Side-chain variants of a minibinder directed at TsaE

A lysine at the end of a glycine-rich phosphate-binding loop marked the site on the target, the tRNA threonylcarbamoyladenosine biosynthesis protein TsaE from Betaproteobacteria.

Target sequence: MASIVESDRDFELFLPDETATLEFATDFARALSPPCAIALHGELGAGKTTFVRGILRALGVDGVIKSPTYALVESYDTDIGEIHHLDAYRIESEDDFEARGGHEYFDGASVQLVEWPERIESFMPFDLHVRFVFERDGRRVFVARKGT

Starting 94-residue minibinder: MTLFELSHAMSEAYPALRDDVVDVFAEGEPDPEGITDEDISEALSLLAEAVELIRRGEEPSEDLKRKAARAVIILDTVMEYGGEKLLREIMRRR

All structures and effects on binding described here were computed, and none was measured experimentally. In the starting model, the binder's first helix ran across target Phe134, Leu44, Tyr89 and Tyr70. Its third helix met the phosphate-binding loop and adjoining helix, from target Gly45 to Thr50, and its fourth reached target Arg139. Each step was made on, and compared with, the best design so far.

In step 1, the binder variant with Arg18→Glu and Glu29→Val showed roughly unchanged predicted affinity. On the first helix, Arg18 had rested on target Tyr89 and hydrogen-bonded to its backbone, close to the like charge of target Arg119. Glu18 exchanged these contacts for a salt bridge with Arg119, possibly an even trade. Loop position 29 contributed little contact with either side chain. The starting design was retained.

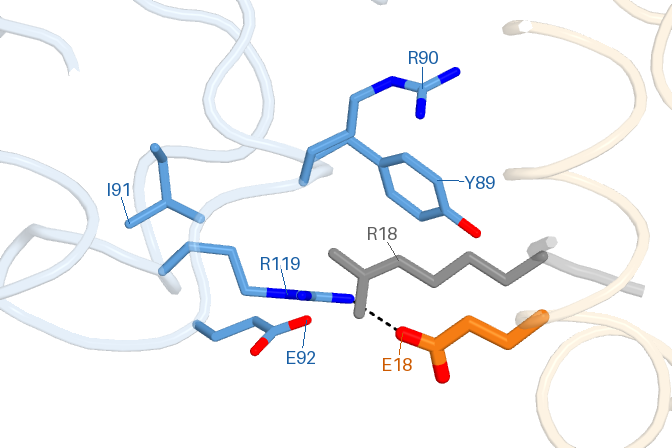
Arg18→Glu near target Tyr89, Arg90 and Arg119, with the old side chain in gray, the new one in orange and target residues in blue. The close-ups each come from a single predicted structure, whose polar contacts are dashed; some don't hold up in repeat predictions, and the text doesn't count them.

In step 2, the predicted effect of Glu80→Ala on binding was negative. From the third helix, Glu80 had hydrogen-bonded to the target backbone from Ala46 through Lys48 to Thr50, its carboxylate apparently standing in for a phosphate. Alanine still touched target Thr49 but had no side-chain group to accept those bonds, and it was not kept.

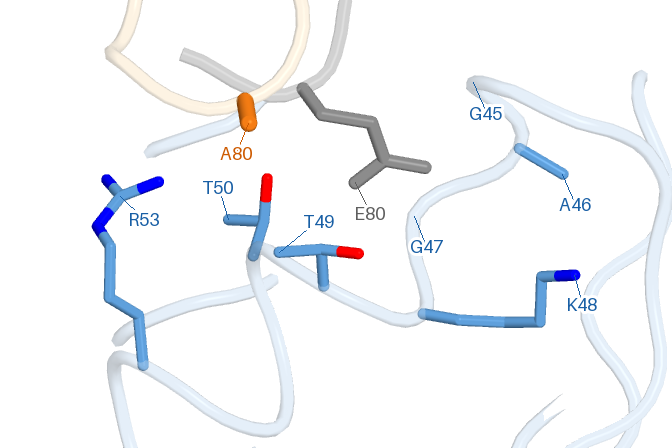
Glu80→Ala beside target Gly45 to Thr50 and Arg53.

When Asp76→Glu was made in step 3, the binder was predicted to bind better. This third-helix residue gave up a hydrogen bond to the backbone of target Gly45 and settled against target Leu44, which the extra methylene may have helped to cover. Binder Tyr14 also gained contact with target Trp116, and binder Ser7 replaced Ser11 as the hydrogen-bond partner of target Glu43. Glu76 was carried forward.

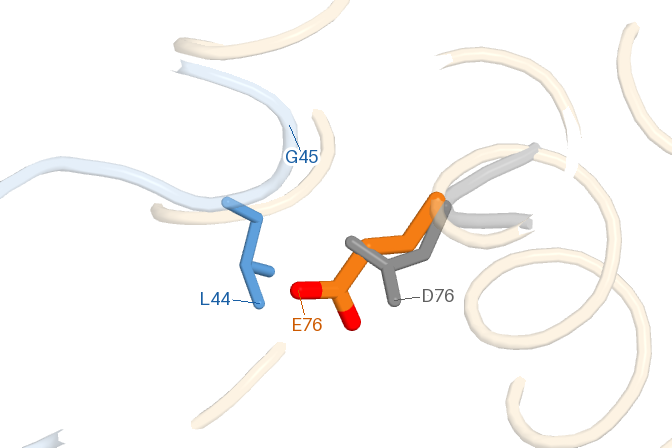
Asp76→Glu with target Leu44 and Gly45.

The step 4 variant, with Glu29→Tyr and Met79→Gln, was modelled as a far weaker binder than the best design so far. Glu29 had lain against target Lys66, and Met79, on the third helix, against target Gly45 and Phe134. The variant could not be placed reliably, so its contacts were unknown. A polar amide may have suited Phe134 poorly, but either mutation could have been responsible, and both were dropped.

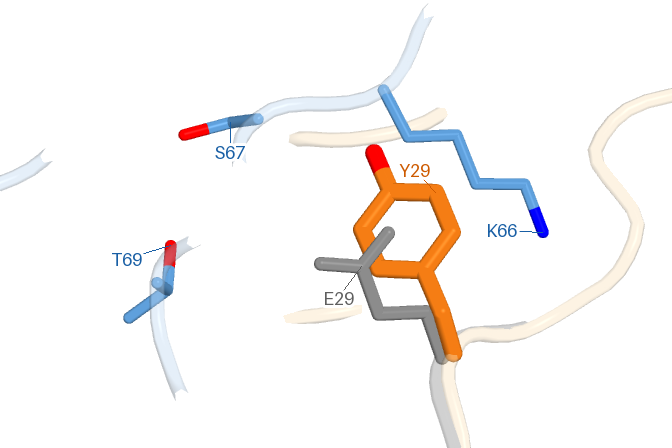
Glu29→Tyr, superimposed on the earlier design's pose, near target Lys66, Ser67 and Thr69.

In step 5, the Ser11→Thr mutation boosted predicted affinity. The first-helix serine had only grazed target Glu43 and Leu44, whereas threonine sat against Glu43 and hydrogen-bonded to the Leu44 backbone. Its methyl group plausibly added packing while orienting the hydroxyl. Binder His8 also took over from Ser7 in bonding to Glu43. Thr11 was kept.

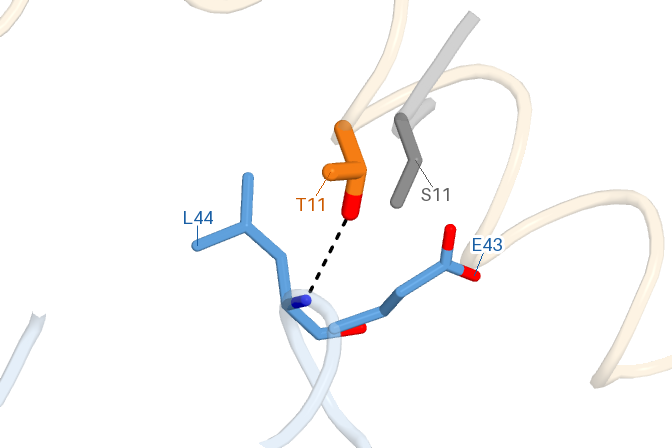
Ser11→Thr beside target Glu43 and Leu44.

In step 6, the variant with Phe4→Arg and Glu80→Met lost heavily on computed affinity. Arg4, on the first helix, preserved contact with target Phe134. Met80 touched target Thr49 but lacked the glutamate's hydrogen bonds to the loop backbone, and the binder shifted on the target. Step 2 made the missing carboxylate a likely cause, although a cost from Arg4 could not be excluded. Neither mutation was retained.

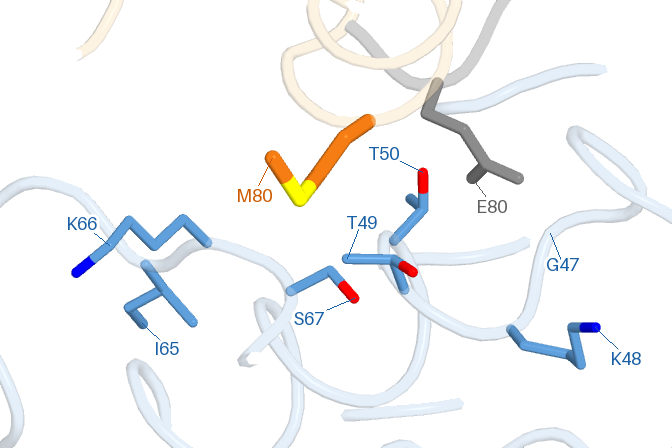
Glu80→Met with target Gly47 to Thr50 and Ile65 to Ser67.

The Phe4→Tyr variant of step 7 gave approximate parity in predicted affinity. Both rings lay against target Phe134, and the added hydroxyl found no hydrogen-bond partner on the target. Phe4 stayed.

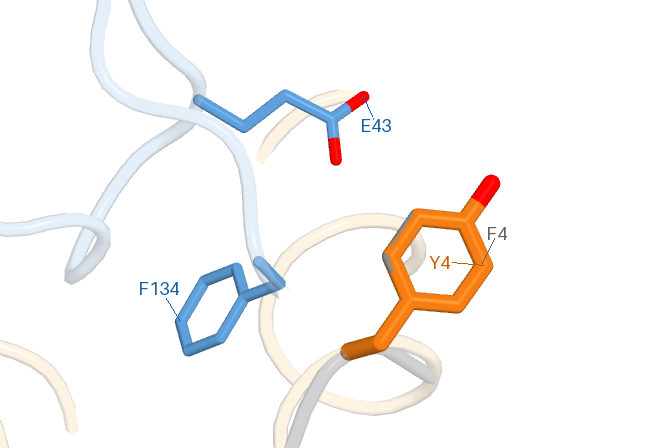
Phe4→Tyr near target Glu43 and Phe134.

In step 8, the computed effect of Phe4→Ile with Arg18→Met was about neutral. Ile4 touched target Glu135 as well as Phe134. Arg18 had by then formed a salt bridge with target Asp87 and a hydrogen bond to the backbone of target Thr69, but sat near the positive target Arg90. Met18 instead lay along target Tyr89 and Arg90, so relief of repulsion may have offset the lost polar bonds. The pair was not adopted.

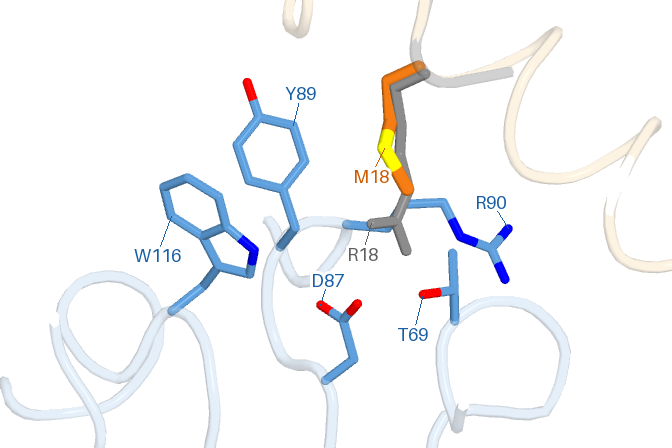
Arg18→Met among target Thr69, Asp87, Tyr89 and Arg90.

With Glu84→Asp in step 9, the binder was expected to bind the target better. Both acids formed a salt bridge from the fourth helix to target Arg139, and the only added contact was a remote one, between binder Val22 and target Arg90. The shorter side chain may have been easier to hold in place, but the contacts did not clearly explain the gain. Asp84 was carried forward.

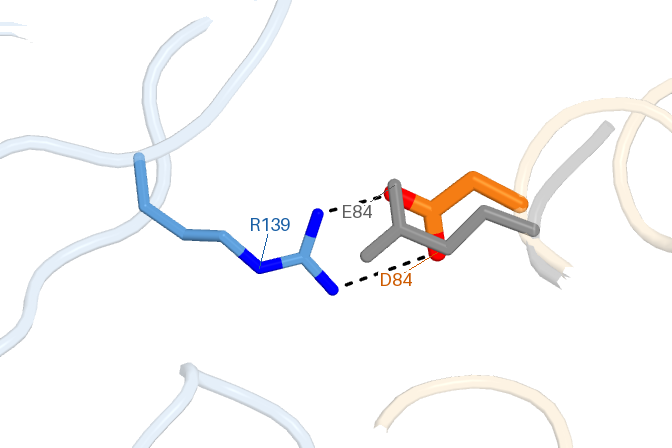
Glu84→Asp opposite target Arg139.

Set against the best design so far, the Glu80→Gln variant of step 10 was a far weaker predicted binder. No dependable pose emerged to compare with the glutamate's hydrogen-bond network. Because glutamine has nearly the same size and shape but is neutral, the result suggested that the target loop required the negative charge. Glu80 was retained.

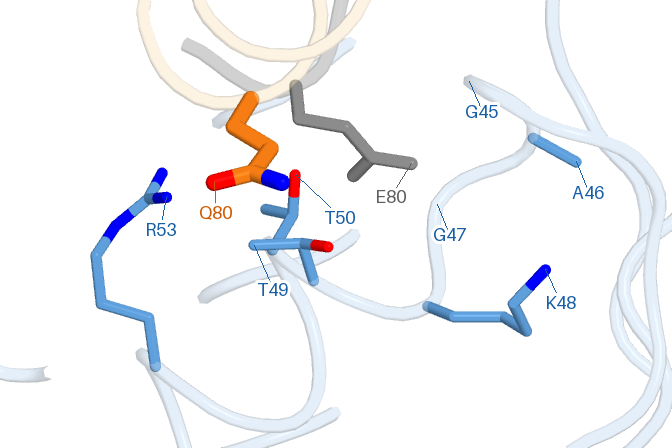
Glu80→Gln, overlaid on the earlier design's pose, beside target Gly45 to Thr50 and Arg53.

In step 11, Pro15→Glu and Glu76→Asp together compromised predicted affinity. Glu15, on the first helix, leaned on target Tyr89, which proline had scarcely reached. Asp76 left target Leu44 and bonded again to the Gly45 backbone, while binder Arg18 lost its salt bridge with target Asp87. Undoing step 3 probably contributed, but the separate effect of Glu15 remained unknown. Both were discarded.

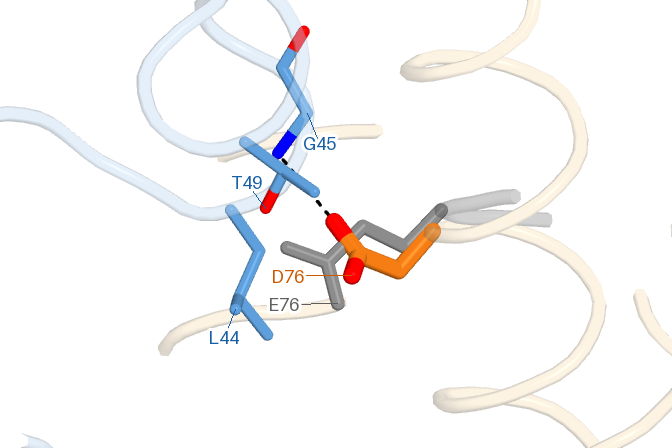
Glu76→Asp with target Leu44, Gly45 and Thr49.

In step 12, the Glu80→Arg variant lost on predicted affinity by a wide margin. It had no trustworthy placement on the target and was set aside. The backbone amides that had bonded to glutamate are hydrogen-bond donors, so a bulky cation, itself a donor, was presumably a poor match.

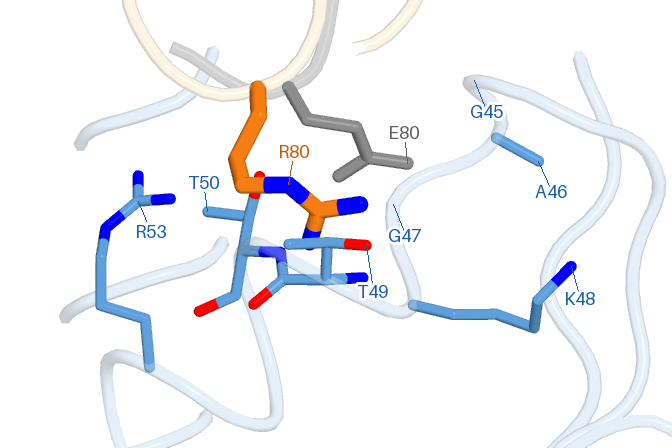
Glu80→Arg, placed in the earlier design's pose, near target Gly45 to Thr50 and Arg53.

The Val22→Ile variant of step 13 showed a loss of predicted affinity. Both side chains reached from the first helix to target Tyr70 and Arg90, so the contacts offered no explanation, although the larger residue may have crowded a snug fit. Val22 stayed.

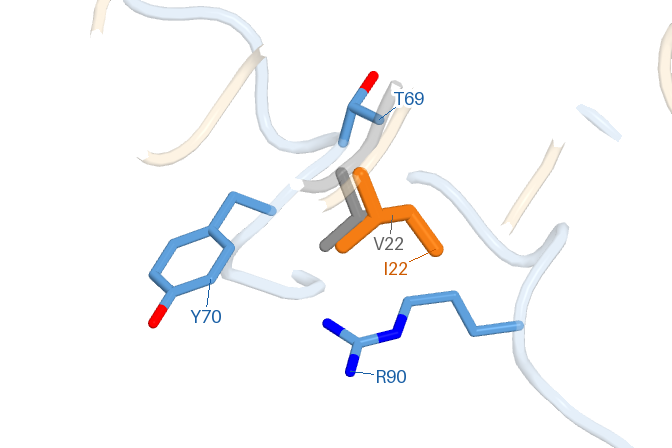
Val22→Ile beside target Thr69, Tyr70 and Arg90.

In step 14, the predicted effect of Phe4→Ala with Arg18→Tyr was positive. Ala4 still touched target Phe134 despite its small size. Tyr18 gave up the arginine's salt bridge with target Asp87 but extended its packing from target Tyr89 to Thr69 and Arg90. A neutral ring plausibly suited this aromatic and cationic patch, though neither mutation was tested alone. Elsewhere, binder Arg88 gained packing against target Asp137, and binder Val22 lost touch with Arg90. Both mutations were carried forward.

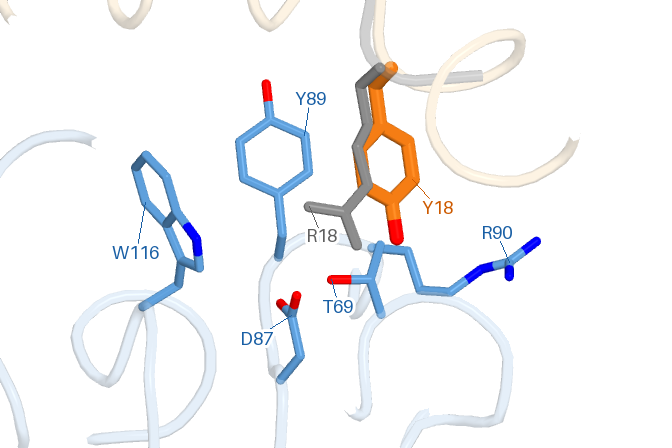
Arg18→Tyr among target Thr69, Asp87, Tyr89 and Arg90.

When Arg88→Thr was made in step 15, the binder was predicted to bind about equally well. Arg88, on the fourth helix, had formed a salt bridge with target Asp137, whereas threonine made no persistent contact. The bridge apparently added little, as is common for ion pairs that compete with water. Arg88 was left in place.

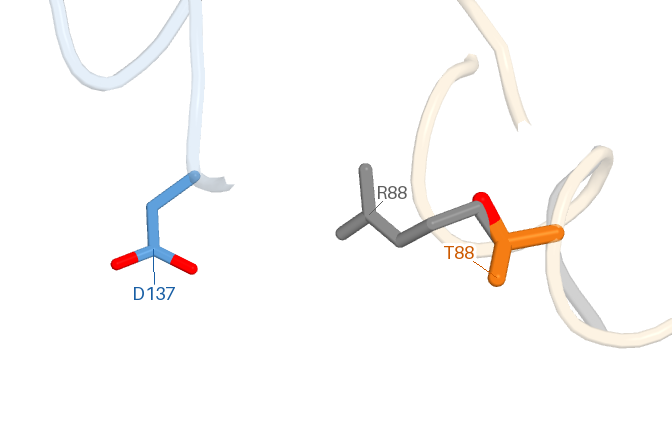
Arg88→Thr opposite target Asp137.

The Val72→Met variant of step 16 was modelled as roughly equivalent in binding to the best design so far. Methionine extended from the third helix onto target Leu44, which valine had only brushed, and binder Tyr18 gained a hydrogen bond to target Arg90. The cost of ordering a flexible side chain may have cancelled these additions. Met72 was not adopted.

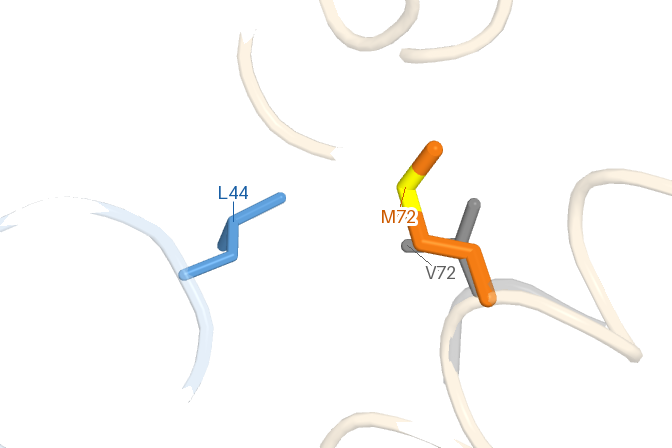
Val72→Met beside target Leu44.

In step 17, the Leu3→Tyr mutation severely compromised predicted affinity. Near the start of the first helix, tyrosine kept leucine's contact with target Phe134 and also reached target Arg139, but binder Glu80 lost its hydrogen bond to the backbone of target Thr49. The larger ring may have disturbed the seating of that glutamate. Leu3 was retained.

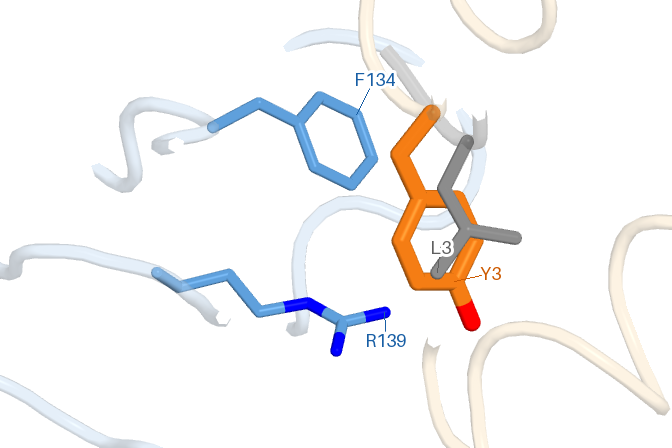
Leu3→Tyr with target Phe134 and Arg139.

The best design overall came from step 14 and carried Phe4→Ala, Ser11→Thr, Arg18→Tyr, Asp76→Glu and Glu84→Asp. Its interface was modelled with confidence, and its predicted binding was far better than that of the start.

Final sequence: MTLAELSHAMTEAYPALYDDVVDVFAEGEPDPEGITDEDISEALSLLAEAVELIRRGEEPSEDLKRKAARAVIILETVMEYGGDKLLREIMRRR

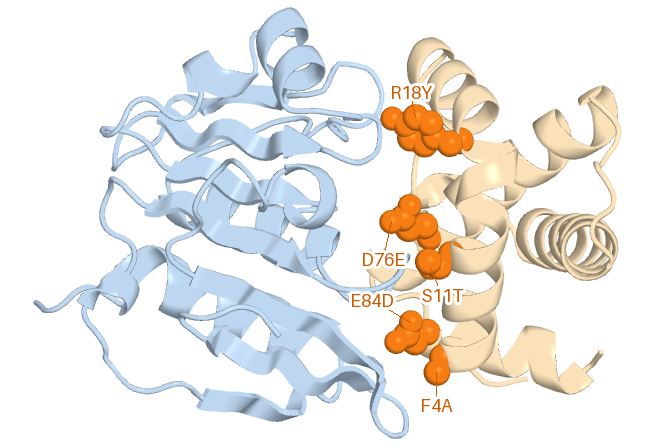
The whole final complex, with the target in pale blue, the binder in pale orange and side chains that differ from the start as orange spheres.

Above all, the predictions favored a glutamate at binder position 80, accepting hydrogen bonds from the target's phosphate-binding loop. Nearby, they preferred threonine to serine at binder position 11, against target Glu43 and Leu44, and glutamate to aspartate at 76, although Glu76 was not among the final model's steady contacts. At 84, facing target Arg139, the shorter acid was preferred. Binder Leu3 and Met79 supplied nonpolar contact with target Phe134, binder Tyr14 covered target Leu44, Tyr89 and Trp116, and binder Val22 met target Tyr70. Tyrosine at 18, against target Tyr89 and Arg90, was favored in combination with alanine at 4, a position that accepted several side chains.

The predictions argued against neutral or positive replacements for Glu80, against enlarging Leu3 to tyrosine or Val22 to isoleucine, and against pairing Tyr29 with Gln79. Adding a contact at binder position 72 or removing one at 88 made little computed difference, so the fit and chemistry of a contact appeared to matter more than its mere presence.